# Substitutions in a nanobody against a putative pterin-4-alpha-carbinolamine dehydratase

The target, a putative pterin-4-alpha-carbinolamine dehydratase from unclassified Elusimicrobiota: MEALKEEEIQEKLRYLPNWKVENNTLVRMQTFPNYLDALEFVYKVGHAAETADHHPDIFMNYKRVTVKYWTHRANGITELDFKMAGIVEKLVTENYHERDAKN

The starting nanobody: QVQLQESGGGLVQAGGSLRLSCTASGRLRFVLHMGWFRQAPGKDREFVAAIDLVVDTTDNAGSVKGRFTISRDNAKNTVYLQMNSLKPEDTAVYYCAAGSSFPRLTLETVDYWGQGTQVTVSS

Folding the sequences together gives this model.
């Protein structure tokens, strides 16, 4: 598994507009409407990571969750990191979109 | 508490098809898996198929691969078991199951069971 080149990373990021690269790491931050939504998200990210045997750094500050993906053995961002970012983004969209639809 | 309600069982001739449905209700927030087990008279309950609700992957027991397909409708909290090319050996009570534990749905990780629906395959 090889680290992606900068051109490839920027191309793939076009399809993940809520993700950014910081210090050669994919980063996604999301604030949830309540603490249980944040915990549910973290638990499901953890499950997806365990299933893929590819784990992120997860930071939880009350209702705010930051997910960071990179590949240590490649010393950079790989195709697998982008795959996991897609899964994480789907989880955010499903939980956050439903909350935004309620007034 | 999670409630599971199965439907779709019945009598069918060998070679035929049936579709089972299972609708989940209650506290679904942490449920990671849904699936199907079955139990023939005098036998142990056995795994049939499961779907991972987070990553949308499916798993089928070897005895039903190519014949049974598990799927879901997220909007309805419903999973389906499409059973094709049915054999007399498929005769059993089919149970919907759900679990909240890593890594997969097994007899040991099931947290919630449905009441079961009878499938009878005549020769």
């Amino acid at each position: 598994m090889e680290a992606l080149k900068e051109e490839e990373i920027q191309e793939k990021l076009r399809y993940l507009p809520n993700w950014k690269v910081e210090n050669n790491t994919l980063v996604r931050m999301q604030t949830f409407p309540n603490y249980l939504d944040a915990l549910e998200f973290v638990y499901k990210v953890g499950h997806a990571a365990e299933t893929a045997d590819h784990h992120p750094d997860i930071f939880m500050n009350y209702k705010r969750v930051t997910v960071k993906y990179w590949t240590h053995r490649a010393n950079g961002i790989t195709e697998l990191d982008f795959k996991m970012a897609g899964i994480v983004e789907k989880l955010v969209t499903e939980n956050y979109h439903e909350r935004d639809a309620k007034n | 508490q999670v409630q599971l309600q199965e439907s779709g069982g019945g009598l069918v001739q060998a070679g035929g098809s049936l579709r089972l449905s299972c609708t989940a209700s209650g506290r679904l927030r942490f449920v990671l898996h849904m699936g199907w087990f079955r139990q023939a008279p005098g036998k142990d309950r056995e795994f049939v198929a499961a779907i991972d609700l987070v990553v949308d992957t499916t798993d089928n027991a070897g005895s039903v691969k190519g014949r049974f397909t598990i799927s879901r409708d997220n909007a309805k909290n419903t999973v389906y078991l499409q059973m094709n090319s049915l054999k007399p050996e498929d005769t059993a009570v089919y149970y919907c199951a759900a679990g909240s534990s890593f890594p997969r749905l097994t007899l040991e990780t099931v947290d919630y069971w449905g009441q079961g629906t009878q499938v009878t395959v005549s020769s």

The site is mostly helical. One target stretch presents acidic D37 and E40, followed by Y43, K44, H47 and A48, while another contributes K90 and L91. Numbering is sequential along each chain, not an antibody scheme, and residues belong to the nanobody unless marked as the target's.

All structures here, and every gain, loss or tie, are computed rather than measured. Each mutant is made from and compared with the baseline, the best design so far.

## 1. F30L and S100N

F30 in CDR1 rests against target E40 and Y43, and S100 in CDR3 makes a backbone hydrogen bond to that tyrosine. Predicted binding is sharply reduced. No reliable pose emerges, and either substitution could be disturbing the fit around target Y43.

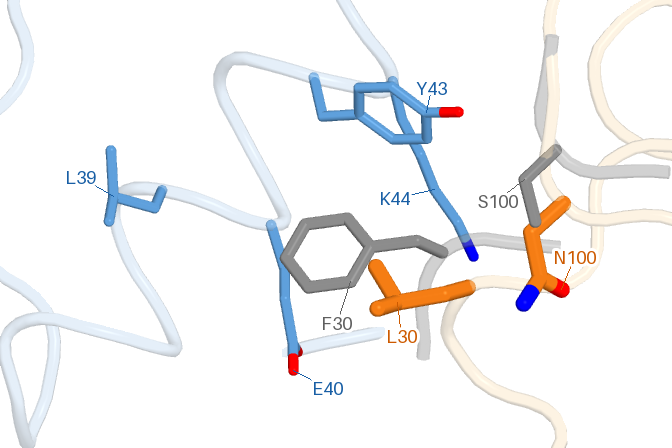
F30L and S100N near target E40 and Y43, with old side chains gray, new ones orange and target residues blue. Dashes in these pictures mark polar contacts in a single prediction; the description keeps to bonds found in a majority of the models.

## 2. R29F and H33Y

In CDR1, R29 forms salt bridges with target D37 and E40 and backbone-mediated hydrogen bonds with target L36 and K44, while H33 grazes target H47. The mutant scores far below the baseline. Its placement is uncertain, but phenylalanine cannot replace arginine's charge pairing.

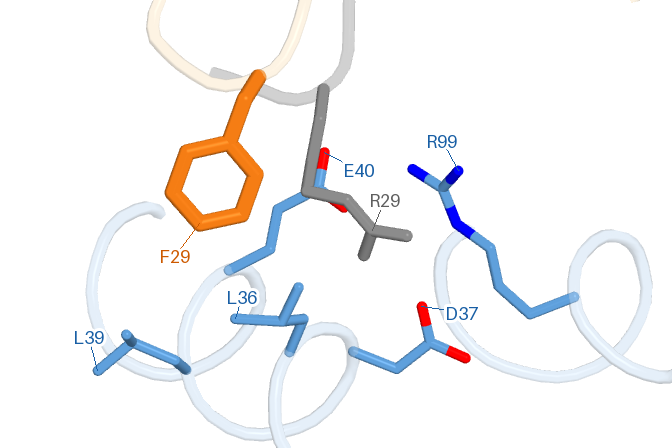
R29F beside target L36, D37 and E40.

## 3. F30N and P103Q

F30 covers target E40 and Y43, whereas P103 in CDR3 only brushes target H47. The modelled interface deteriorates badly. The new contacts are unresolved, though losing the aromatic ring seems the likelier cause.

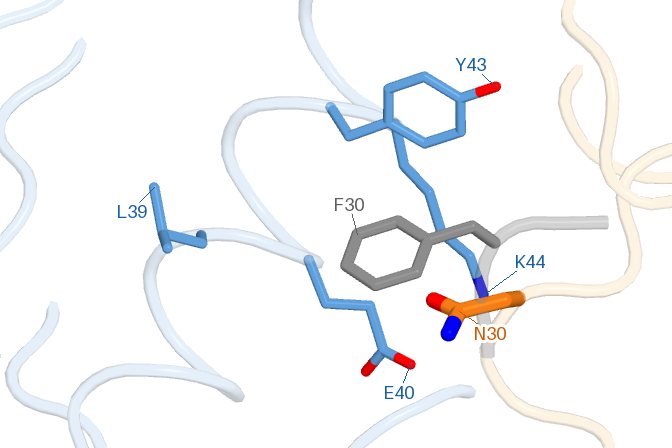
F30N with target L39, E40, Y43 and K44.

## 4. V55R and S100Y

V55 in CDR2 sits against target A48, and the S100 backbone bonds to target Y43. This pair ranks far lower, without a dependable pose. Both replacements are much larger, so crowding is plausible at either position.

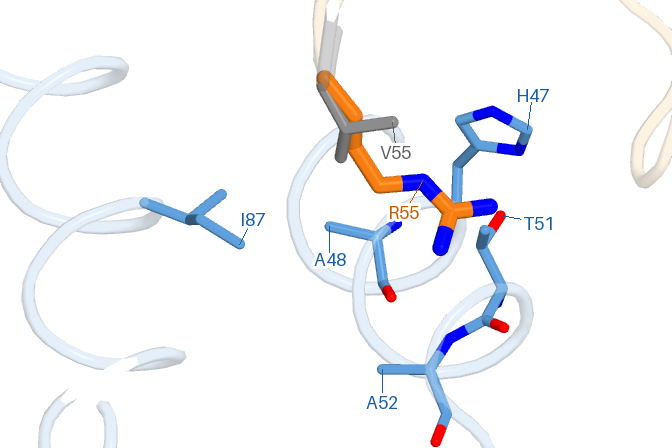
V55R laid onto the baseline pose, near target H47, A48 and T51.

## 5. R29T and F30L

R29 pairs with target D37 and E40, and F30 lies against target E40 and Y43. The substitutions are predicted to destabilize the complex severely. No clear binding mode remains, perhaps because CDR1 gives up a charge and a ring together.

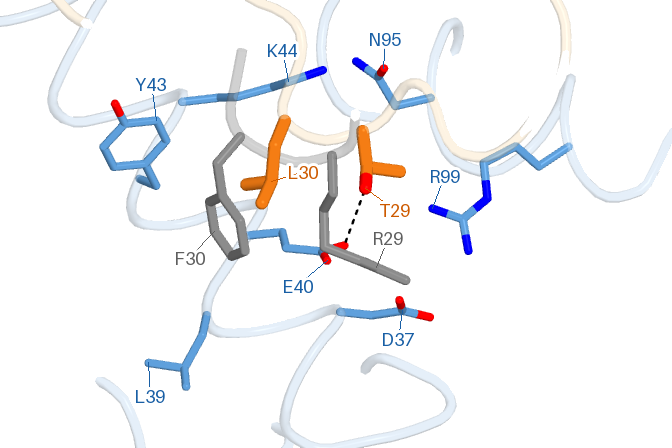
R29T and F30L facing target D37, E40 and Y43.

## 6. V54G

V54 in CDR2 nestles among target K44, H47 and L91. This substitution alone greatly reduces predicted binding and leaves the pose uncertain. Glycine probably leaves a gap where valine buries nonpolar surface, and it may also loosen the loop.

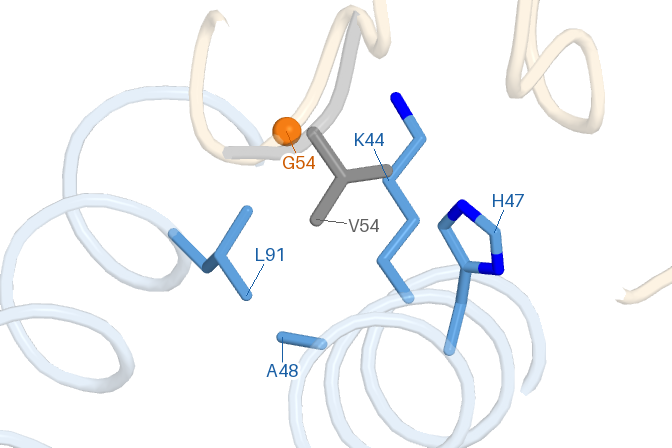
V54G among target K44, H47, A48 and L91.

## 7. R29E and F102N

R29 engages target D37 and E40, while F102 in CDR3 spreads across target Y43, G46, H47 and E50. The result ranks far below the baseline and cannot be placed reliably. Glutamate would be expected to repel the target's acids, but its effect cannot be separated from that of F102N.

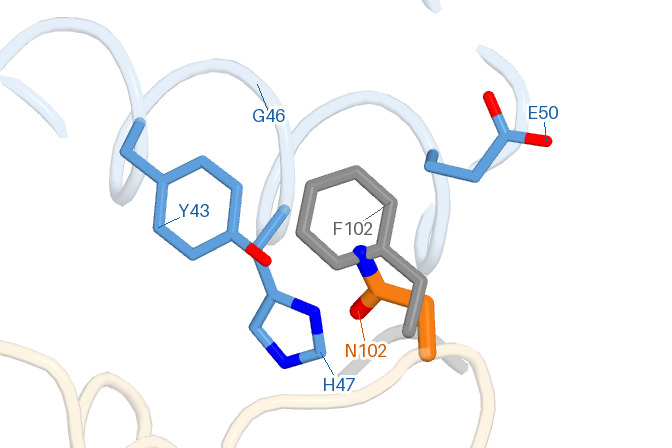
F102N superimposed on the baseline pose, with target Y43, G46, H47 and E50.

## 8. D56G and S101T

D56 in CDR2 forms a salt bridge with target K90, and S101 in CDR3 skims target Y43. Predicted binding is essentially unchanged, and the baseline stays. G56 has no lasting contact, and T101 remains as peripheral as the serine. The bridge appears dispensable, possibly because water solvates those charges about as well.

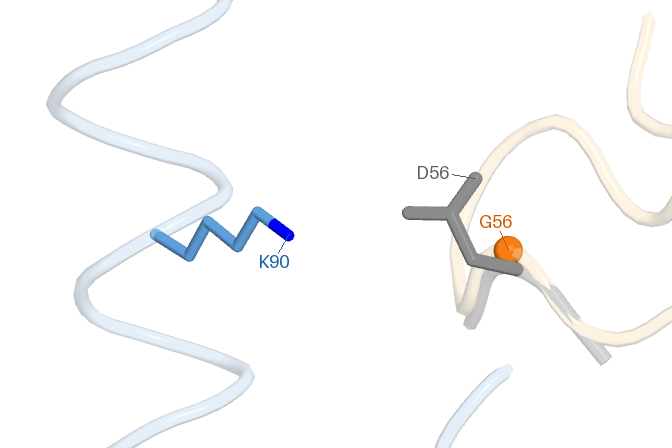
D56G opposite target K90.

## 9. F30Y and F102W

Both phenylalanines touch target Y43, with F30 also meeting target E40 and F102 reaching target H47 and E50. The mutant scores far lower, with no trustworthy pose. Aromatic character is evidently not enough, and at least one larger side chain may fit poorly.

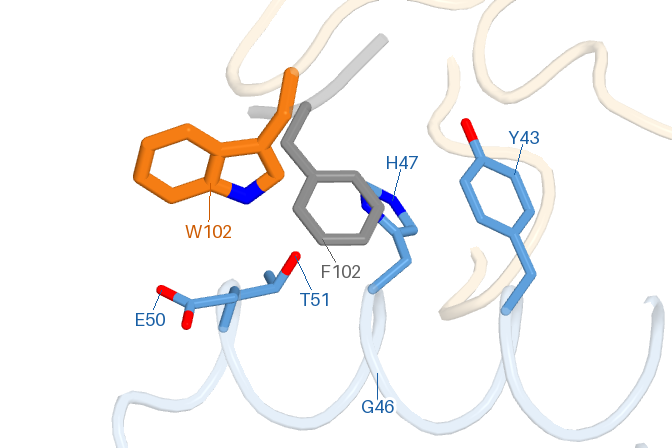
F102W near target Y43, H47 and E50.

## 10. F30L and L32R

F30 contacts target E40 and Y43, and its CDR1 neighbor L32 leans on target Y43 and H47. Predicted binding is heavily reduced. The geometry is unresolved, but shrinking one hydrophobic residue and charging the other plausibly spoils packing against the target's rings.

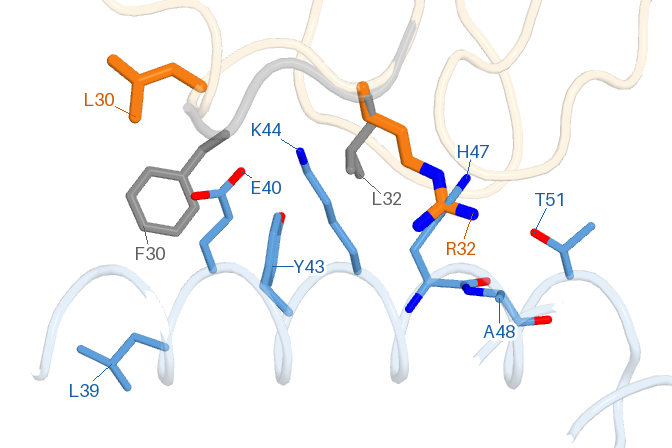
F30L and L32R laid onto the baseline pose, along target E40, Y43 and H47.

## 11. R29N and H33T

R29 bridges to target D37 and E40, and H33 lies at the edge of target H47. The mutant ranks lower, though the drop is less severe than the earlier ones. Its pose is still doubtful. Losing the charge probably hurts, but the contacts do not explain the milder penalty.

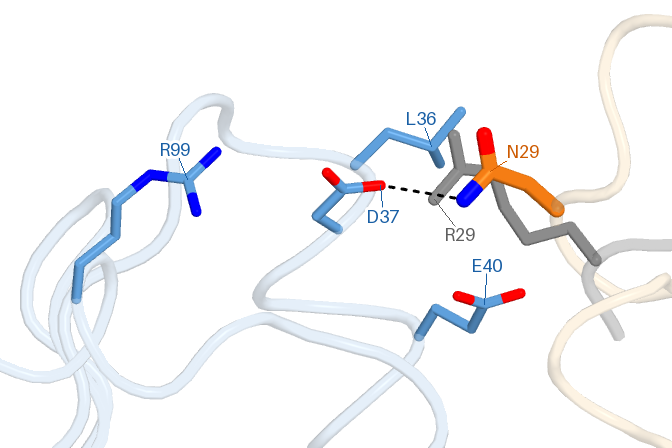
R29N next to target L36, D37 and E40.

## 12. R29H and F30W

R29 and F30 together span target L36, D37, E40 and Y43. The modelled interface deteriorates greatly, leaving no settled arrangement. Histidine is shorter than arginine and mostly neutral, and tryptophan may be too bulky here.

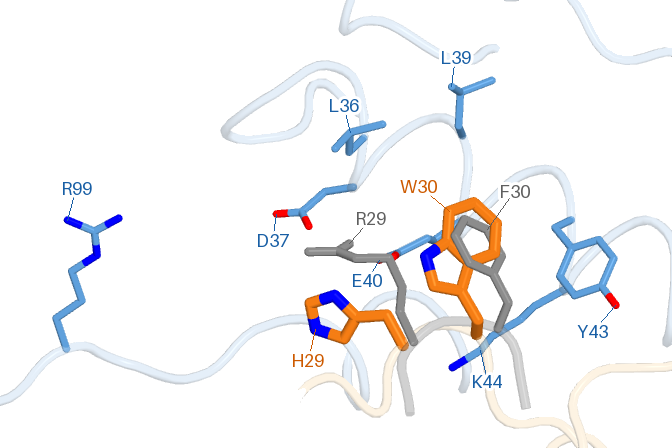
R29H and F30W with target D37, E40 and Y43.

## 13. F30N and D52T

F30 lies on target E40 and Y43, while D52 in CDR2 hydrogen-bonds to target H47. This combination is predicted to destabilize the complex strongly. Without a credible pose, either the lost ring or the lost carboxylate could be responsible.

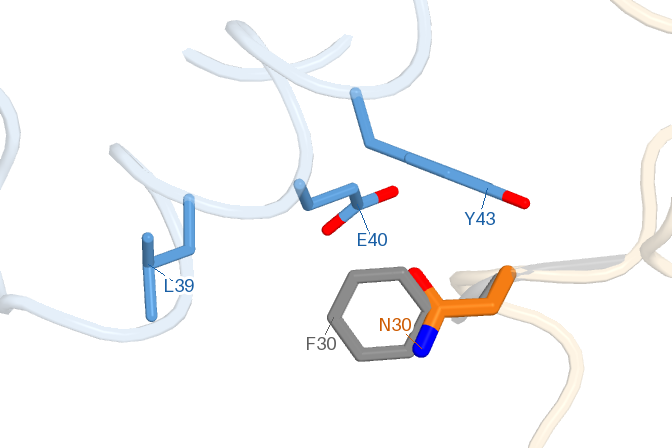
F30N placed on the baseline pose, beside target L39, E40 and Y43.

## 14. R29F

R29, the partner of target D37 and E40, now changes on its own. The mutant scores far below the baseline, and its position is uncertain. R29F is therefore enough to account for mutant 2 without H33Y, and the acidic patch likely needs a positive partner.

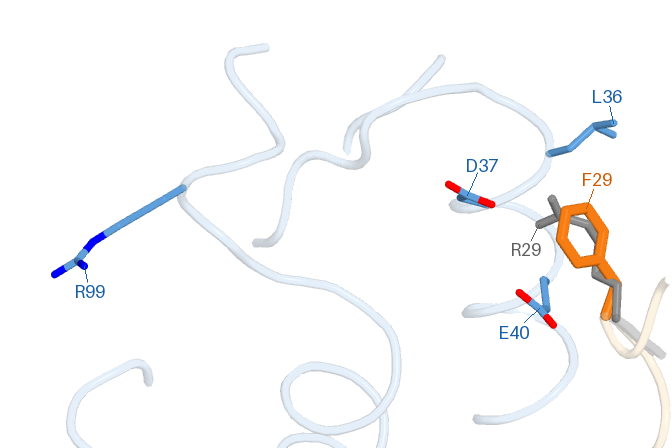
R29F alone, near target L36, D37 and E40.

## 15. D52G and S100G

D52 hydrogen-bonds to target H47, and S100 bonds through its backbone to target Y43. Predicted binding is improved, making this the new baseline.

G52 has no steady contact, but G100 keeps the backbone bond. Elsewhere, R27 gains a salt bridge to target D37, F30 a backbone hydrogen bond to target E40, and V55 a contact with target T51. R29 lets go of target L36 and K44. The glycines may let the loops reseat, though neither can be credited alone.

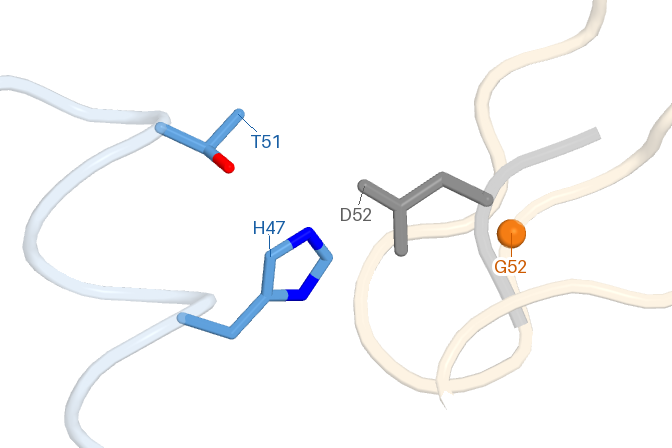
D52G beside target H47 and T51.

## 16. H33Y and G100T

H33 scarcely reaches target H47, and G100 holds the backbone bond to target Y43. The pair ranks far lower than the new baseline, with no reliable pose. Threonine's branched side chain may obstruct the close approach to target Y43, although H33Y could also contribute.

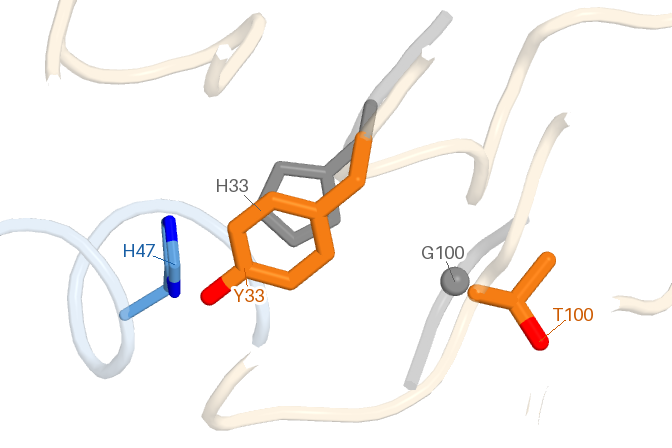
G100T and H33Y with target H47.

## 17. G100T and F102P

G100 bonds to target Y43, and F102 in this baseline rests on target H47 and E50. Predicted binding is greatly reduced, and the contacts are unresolved. Suspicion falls on G100T, shared with mutant 16, but proline could also distort CDR3.

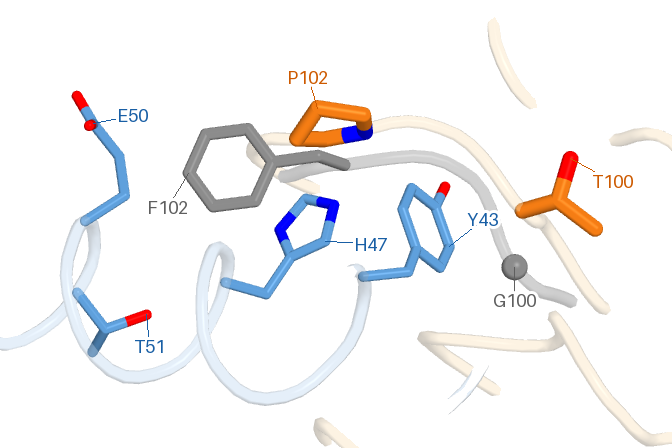
G100T and F102P near target Y43, H47 and E50.

## 18. G52D and F102P

G52, which has no stable contact, reverts to aspartate, while proline replaces the ring lying on target H47 and E50. The modelled interface improves greatly, and both substitutions enter the baseline.

D52 recovers its hydrogen bond to target H47, P102 only grazes target Y43 and H47, and V55 leaves target T51. The restored bond may help, and proline may hold CDR3 in a useful shape, but their shares are unknown. Since proline is accepted here, G100T looks the likelier problem in mutant 17.

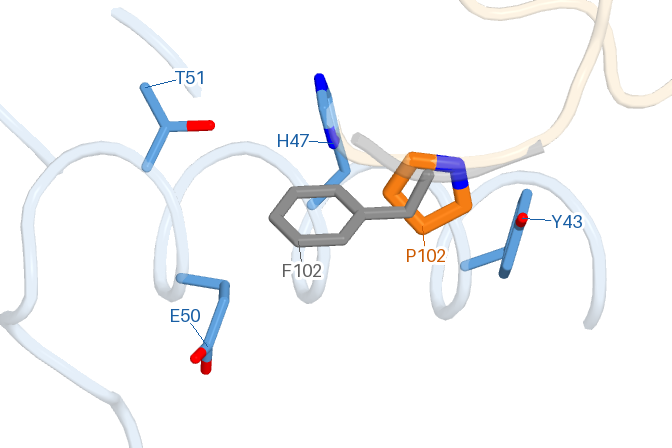
F102P facing target Y43, H47, E50 and T51.

## 19. H33Y

H33 in CDR1 makes only glancing contact with target H47. The mutant scores above the baseline and is kept. Y33 touches that histidine just as lightly, so the contacts do not explain the gain. Better support of the nanobody's own loops is one possibility. The result also suggests that G100T causes the loss in mutant 16, although the backgrounds differ.

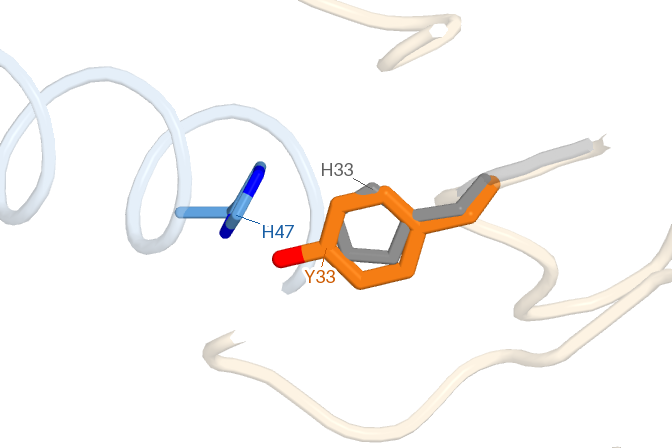
H33Y next to target H47.

## What this target wants from a binder

The best design overall: QVQLQESGGGLVQAGGSLRLSCTASGRLRFVLYMGWFRQAPGKDREFVAAIDLVVDTTDNAGSVKGRFTISRDNAKNTVYLQMNSLKPEDTAVYYCAAGGSPPRLTLETVDYWGQGTQVTVSS

It carries H33Y, S100G and F102P, ranks far higher than the start and has a confidently predicted interface.

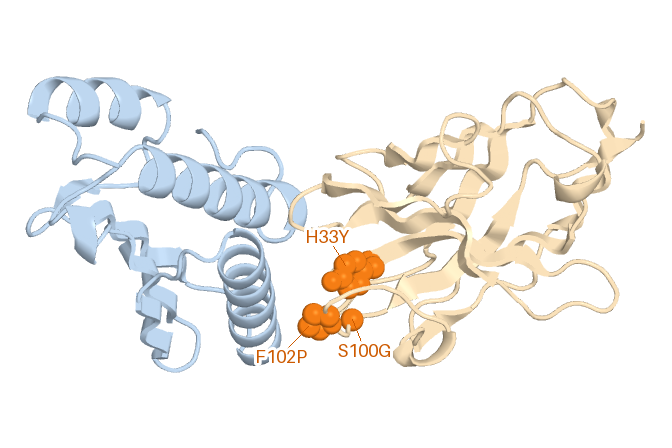
The final complex, with the target pale blue, the nanobody pale orange and side chains that differ from the start as orange spheres.

The predictions favor positive charge facing target D37 and E40, supplied by R27 and R29, and hydrophobic packing along the adjoining helix. F30 covers target L39, E40 and Y43, and L32 meets target Y43 and H47. V54 fits among target K44, H47, A48 and L91, with V55 alongside.

The favored polar contacts are D52 to target H47 and the backbone of a small residue, G100, to target Y43. Tyrosine at 33 and proline at 102 suit the best model despite little direct contact. At the edge, D56 pairs with target K90 but seems optional. Framework R72 pairs with target E94 while lying near the like charge of target K90, and its value is untested.

The predictions argue against removing the charge at 29 or the side chain at 54. They also disfavor replacing F30, enlarging residue 100 or putting arginine at 32 or 55, although that evidence comes entirely from paired substitutions.